Engineer: The target is a YgiT-type zinc finger domain-containing protein from Alicyclobacillus: MRHPNTYDIAFKHRLGKEVWNVLELKARLWTHGNTEELLRRAIASYQEPIELEHSACCSRCGQPATERLDTFETNNGVTIDGVPTLVCKHCGNRSWDLLLVGKLEEMVLERPTGTKTTLDEMLTL

The starting design, our first parent, is a 64-residue minibinder: SSDQLKDQIKNKFKRGSLSRLEYRFAQRSLSMMIRNPKSDEERREAEELLEQIMARMAELARQQ

Predicted complex (target, then binder):
């Protein structure tokens, strides 16, 4: 029998009882009751194609713009390839989901200047 | 590039289209540019934009 801890209690509350019960059941079947290990395995295996927006508006000039995967450079000099980037063919402006790139910058804060990585690598456990 | 990101923040700020979470990102991102600027112009522009953002955030907080 496993003693509940603060993390388990809080996480159960956020997921709701139905989802938590299925999580525990899957953990019993595959990770010897270790729900954290099950979650790590689930996150590691989860992948879907990155959907690119084709009908957005340019943040600079307002004309139609399309997303493509491109290189993003962080303030601390880390280069990240494969980042969704909205590119306006009218004015050449590039823009991003600010919350996405903010998370990317947070994740690489401690990496040395000149480090090169990819979004795919950052998504991999 | 950092210049393009700063310009994006500036444009969204001027249009009033920054969300609450985006204000927090903008504050953090501009602070980083000020601490590690690529040029004196970048630092000055980031400082000016950050001051404007902080003033707007303070005004919005008073309206609650």
């Amino acid at each position: 029998m496993r003693h509940p801890n603060t993390y388990d209690i809080a996480f159960k509350h956020r997921l709701g009882k139905e989802v938590w019960n299925v999580l525990e059941l899957k953990a019993r079947l595959w990770t010897h009751g270790n729900t954290e290990e099950l979650l790590r395995r689930a996150i590691a295996s989860y992948q879907e194609p990155i959907e690119l927006e084709h009908s957005a508006c340019c943040s600079r000039c307002g004309q139609p713009a399309t997303e493509r995967l491109d290189t993003f450079e962080t303030n601390n000099g880390v280069t990240i390839d494969g980042v969704p980037t909205l590119v306006c063919k009218h004015c050449g402006n590039r823009s991003w989901d600010l919350l996405l790139v903010g998370k990317l910058e947070e994740m690489v804060l401690e990496r040395p200047t000149g480090t090169k990585t990819t979004l795919d690598e950052m998504l991999t456990l | 590039s950092s210049d393009q990101l700063k310009d994006q923040i500036k444009n969204k700020f001027k249009r009033g289209s920054l969300s609450r979470l985006e204000y927090r990102f903008a504050q953090r991102s501009l602070s980083m540019m000020i601490r590690n600027p690529k040029s004196d112009e970048e630092r000055r522009e980031a400082e000016e934009l950050l001051e404007q953002i902080m003033a707007r955030m303070a005004e919005l907080a008073r309206q609650q």

Where do they meet?

Analyst: The binder's first helix lies against target strand residues Arg94 and Ser95 and loop residue Trp96. Its second helix faces a target helix bearing Leu98, Leu99, Val101 and Gly102, and reaches loop residues Asn75 and Leu109. Every structure and binding outcome here is computed rather than measured.

Engineer: Binder Glu22, in the second helix, rests against target Leu98 and Leu99. Is E22M predicted to retain, exceed or fall short of the parent's binding?

Analyst: It falls far short. The mutant has no reliable docked position. Methionine would seem to suit leucines, so the contacts don't explain the loss.

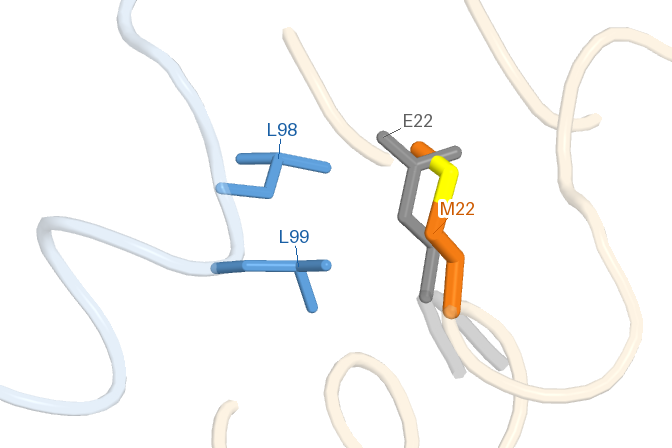
E22M overlaid on the parent's pose, with the old side chain gray, the new one orange, and target Leu98 and Leu99 blue. Dashes in these pictures mark polar contacts in a single prediction; a bond that most other predictions lack is treated as absent in the text.

Engineer: Binder Arg15, in the first helix, touches target Ser59 and hydrogen-bonds to its backbone. What does R15A do to predicted affinity?

Analyst: Leaves it about unchanged. Alanine makes no lasting contact, suggesting that the arginine's bond contributes little.

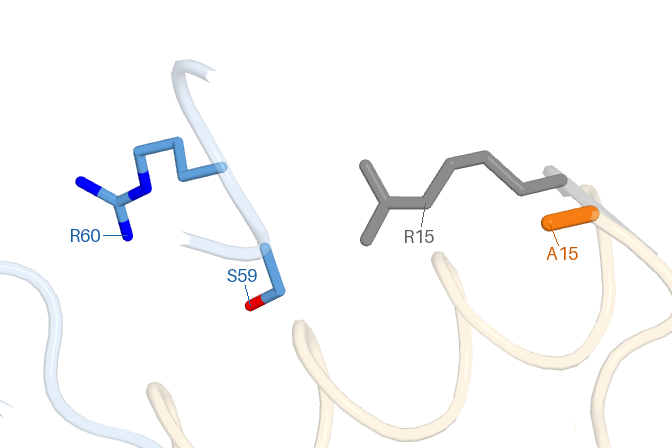
R15A beside target Ser59 and Arg60.

Engineer: Binder Met32, in the second helix, contacts target Asn75 and Leu109. Is M32N a predicted improvement?

Analyst: No, roughly equal. Asparagine only grazes Asn75, so methionine's hydrophobic contact with Leu109 appears dispensable.

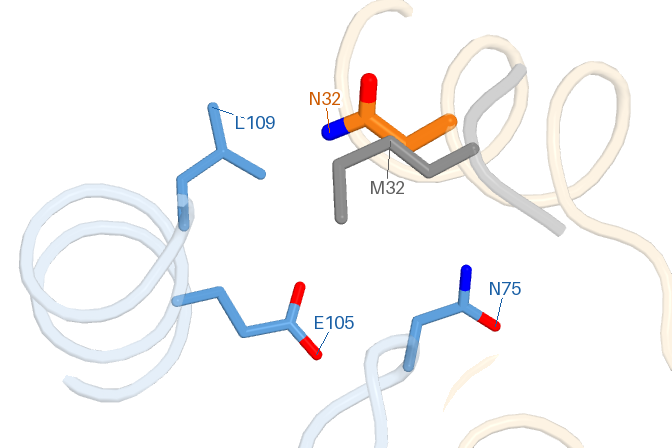
M32N with target Asn75, Glu105 and Leu109.

Engineer: Binder Gln8, in the first helix, fits against target Ser95, Trp96 and Leu98 and hydrogen-bonds to the Trp96 backbone. Up, down or flat: where does Q8S send modelled binding?

Analyst: Down. No dependable binding arrangement emerges. Serine is probably too short to span those residues.

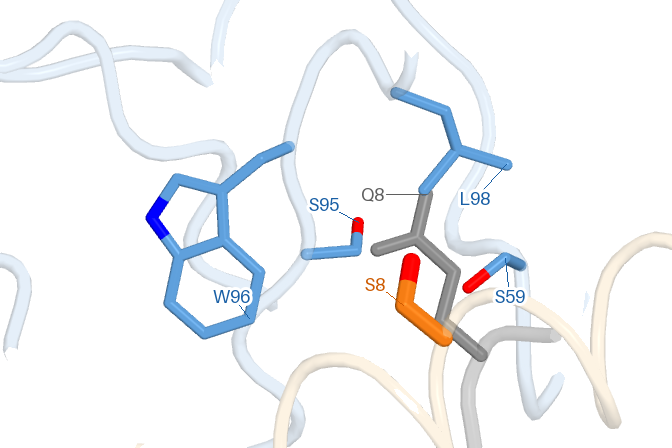
Q8S with target Ser59, Ser95, Trp96 and Leu98.

Engineer: E22Y replaces the binder glutamate beside target Leu98 and Leu99 with tyrosine. True or false: predicted binding changes very little.

Analyst: False; it deteriorates sharply. The mutant cannot be placed with confidence. Since both a flexible chain and a ring fail, glutamate's charge or shape may matter.

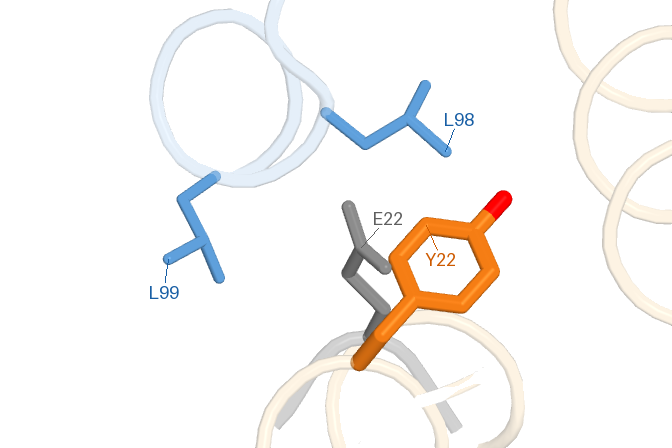
E22Y beside target Leu98 and Leu99.

Engineer: Binder Phe25, in the second helix, lies on target Leu98, Val101 and Gly102. Does F25T retain, exceed or fall short of the parent's computed binding?

Analyst: Exceeds it, and this mutant becomes the parent. Threonine only brushes Leu98, Leu99 and Gly102. The ring may have crowded the target helix, with a smaller residue letting the binder settle better.

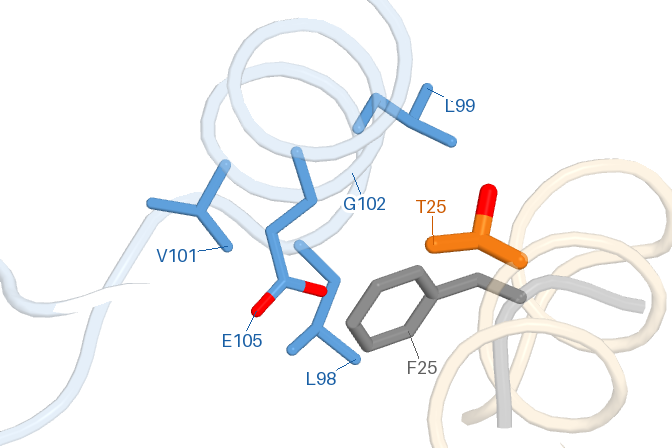
F25T with target Leu98, Leu99, Val101, Gly102 and Glu105.

Engineer: In this new parent, E22D shortens the binder glutamate lying against target Leu98 and Leu99. Tell me what that does to predicted affinity.

Analyst: Lowers it greatly. Aspartate keeps Leu98 but loses Leu99. Binder Arg15 gains a hydrogen bond to the target's Arg60 backbone, and binder Thr25 settles against Leu98, without compensating. Charge alone seems insufficient; glutamate's reach probably matters too.

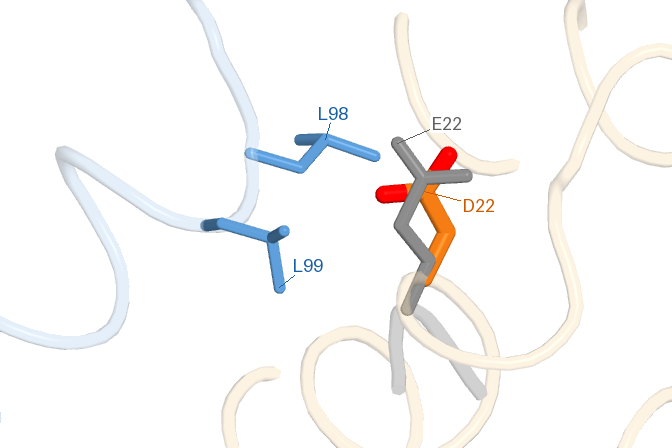
E22D beside target Leu98 and Leu99.

Engineer: E22L puts leucine in place of that same glutamate, next to target Leu98 and Leu99. Is it expected to improve on the parent?

Analyst: No, a large step backward. Its placement on the target is uncertain. Hydrophobic replacements and a shorter acid all fail, suggesting this position needs glutamate's length and charge together.

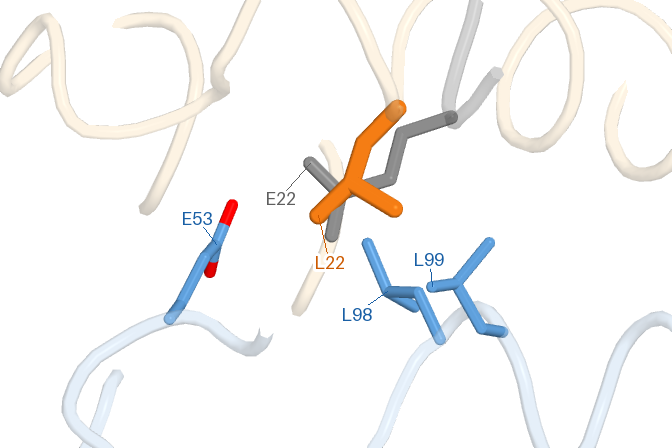
E22L with target Glu53, Leu98 and Leu99.

Engineer: Q8H replaces the binder glutamine that touches target Ser95, Trp96 and Leu98 and bonds to the Trp96 backbone. Is predicted binding up, down or flat?

Analyst: Down. Histidine keeps Ser95, Trp96 and the hydrogen bond, but loses Leu98. Elsewhere, binder Thr25 and Met32 gain contact with target Leu98 and Leu109 respectively, and binder Ser29 hydrogen-bonds to target Glu105. Losing Leu98 at position 8 may outweigh those gains.

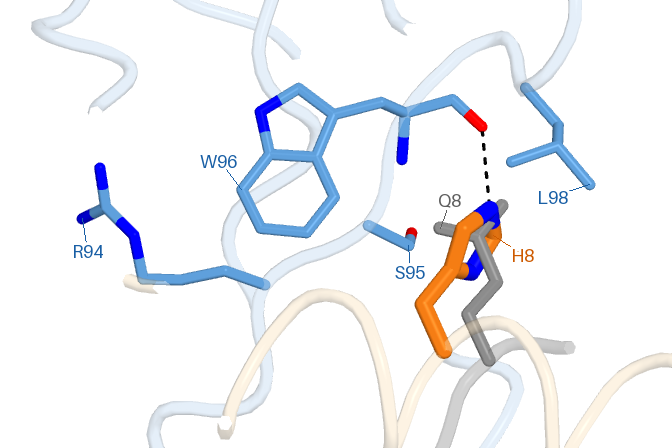
Q8H with target Arg94, Ser95, Trp96 and Leu98.

Engineer: Q8M swaps that glutamine, with the same packing and backbone bond, for methionine. True or false: modelled binding changes very little.

Analyst: True, and the parent keeps glutamine. Methionine loses the hydrogen bond but covers target Ser95, Trp96 and Leu98, while binder Arg15 and Thr25 gain contact with target Ser59 and Leu98 respectively. Taken with serine and histidine, this suggests that reaching Leu98 matters more than the bond.

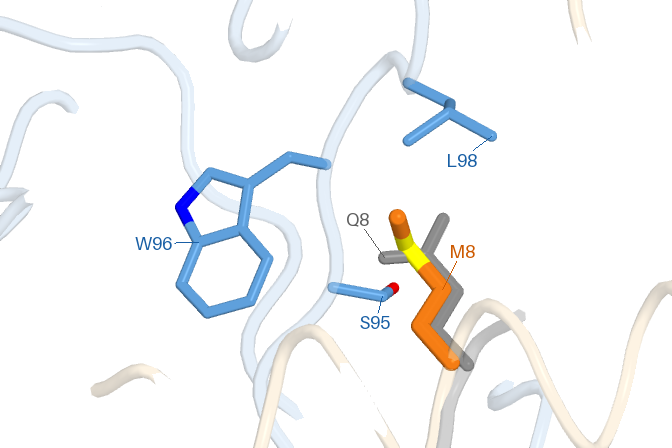
Q8M with target Ser95, Trp96 and Leu98.

Engineer: Binder Ile9, in the first helix, also leans on target Leu98. Does I9R match, exceed or fall short of the parent's predicted binding?

Analyst: Falls far short. No convincing complex emerges. A long, charged side chain is probably costly to bury against that leucine.

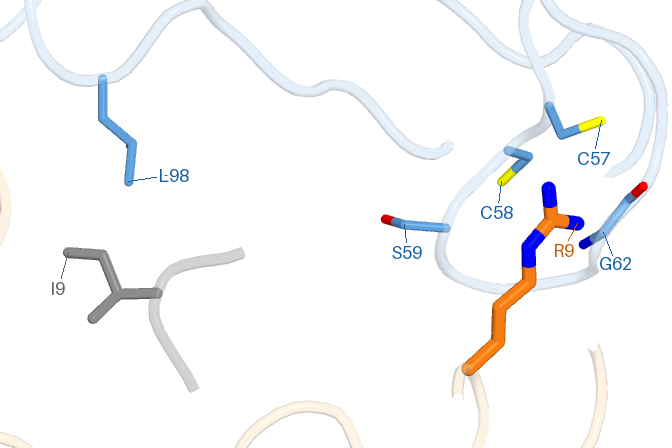
I9R overlaid on the parent's pose, with target Cys57, Cys58, Ser59, Gly62 and Leu98.

Engineer: Binder Gln4, early in the first helix, sits against target Arg94 and Trp96. What does Q4E do to computed affinity?

Analyst: Raises it, so Q4E joins F25T in the parent. Glutamate keeps both contacts and adds a salt bridge to Arg94, although binder Leu5 loses touch with Trp96. Adding a complementary charge with little change in shape likely explains the gain.

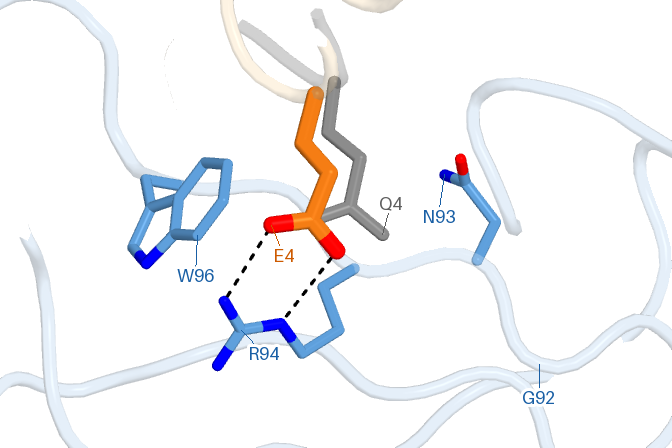
Q4E with target Gly92, Asn93, Arg94 and Trp96.

Engineer: Binder loop residue Asn36 hydrogen-bonds with target Asn75, with each residue's backbone involved. Is N36D predicted to be an improvement?

Analyst: No, about level. Aspartate loses those bonds and only skims Asn75. Water may substitute readily for such loop contacts.

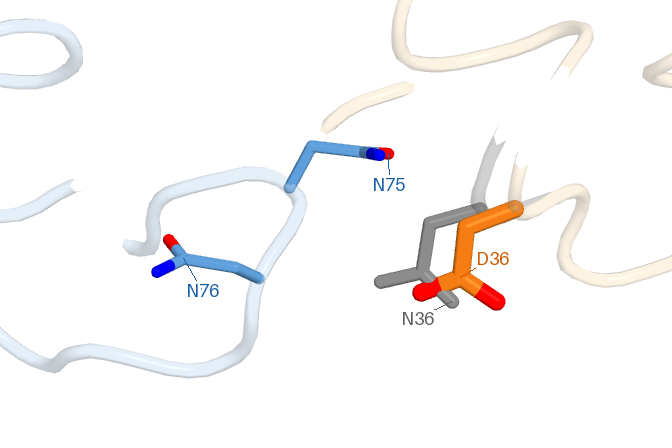
N36D beside target Asn75 and Asn76.

Engineer: Binder Ser29, in the second helix, scarcely reaches target Glu105. Up, down or flat for expected binding with S29L?

Analyst: Up, and the mutation is carried forward. Leucine rests against Glu105, plausibly filling space along the nonpolar part of that side chain.

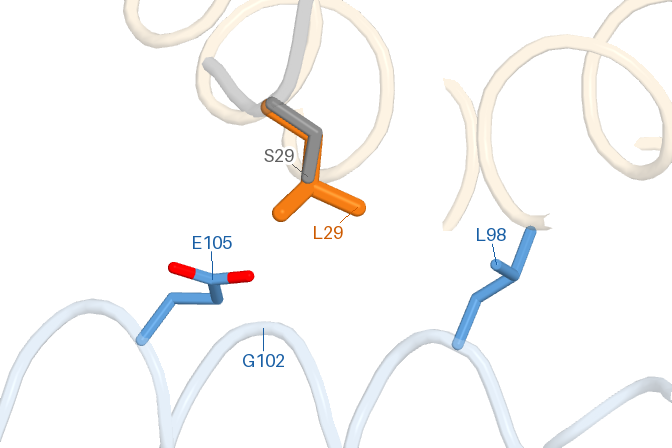
S29L with target Leu98, Gly102 and Glu105.

Engineer: Binder Ser2, at the start of the first helix, hydrogen-bonds to target Asn75. True or false: S2T hardly changes predicted binding.

Analyst: True. Threonine also has a hydroxyl and keeps the bond; its extra methyl apparently adds little.

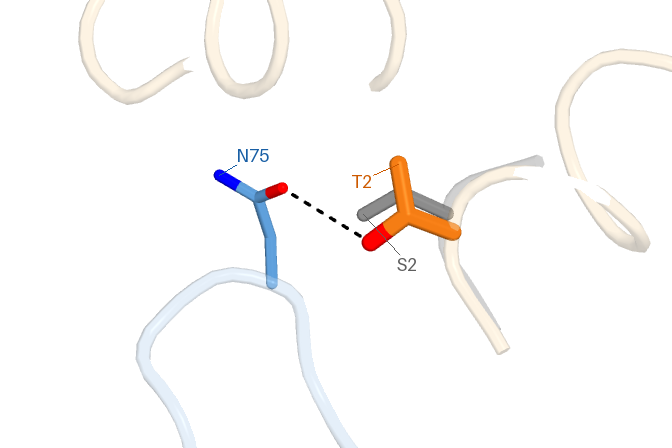
S2T beside target Asn75.

Engineer: Binder Arg28, in the second helix, lightly touches target Gly102, Lys103 and Glu106. Does R28K retain, exceed or fall short of the parent's modelled binding?

Analyst: Retains it, and the parent stands. Lysine makes no persistent contact, so arginine's glancing ones probably count for little.

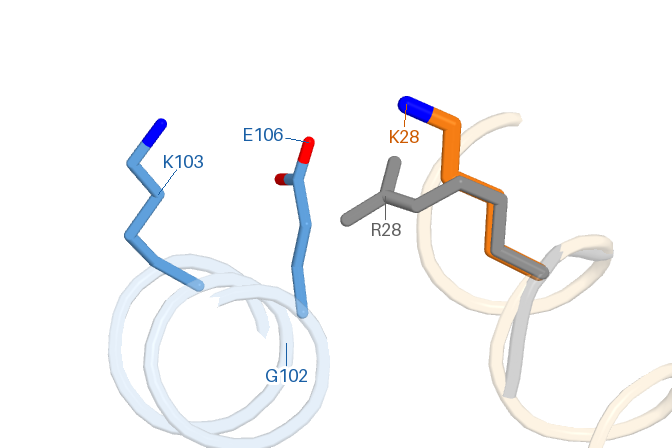
R28K with target Gly102, Lys103 and Glu106.

Engineer: Which design comes out best overall?

Analyst: Q4E+F25T+S29L, predicted to bind far better than the start, with a confidently modelled interface: SSDELKDQIKNKFKRGSLSRLEYRTAQRLLSMMIRNPKSDEERREAEELLEQIMARMAELARQQ

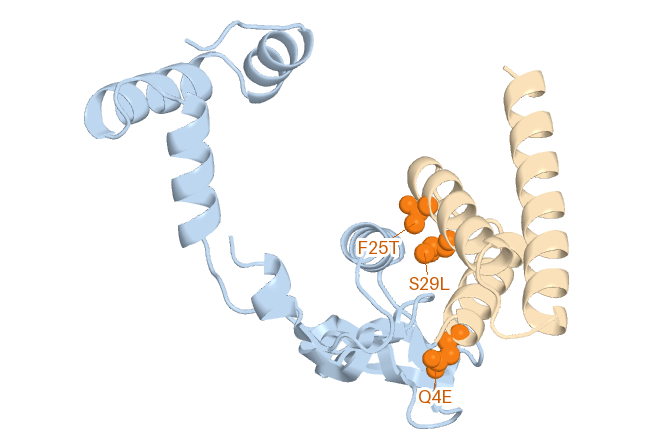
The final complex, with the target pale blue, the binder pale orange, and the side chains changed by Q4E+F25T+S29L as orange spheres.

Engineer: What does this target want from a binder?

Analyst: The predictions favor an interface built around target Leu98 and Leu99. On the binder, that means Glu22, a hydrophobic Ile9, and glutamine or methionine at position 8 to reach Leu98. In the final complex, binder Leu21 also covers Leu99, and binder Leu5 meets target Phe72, Trp96 and Val101, though no mutant tests either.

Around that core, they favor an acid at binder position 4 to pair with target Arg94, a small residue such as threonine at 25, and leucine at 29 against target Glu105. Binder positions 2, 15, 28, 32 and 36 each tolerate the one substitution tried. The predictions disfavor phenylalanine at 25, serine or histidine at 8, and especially arginine at 9 or a hydrophobic residue or shorter acid in place of Glu22.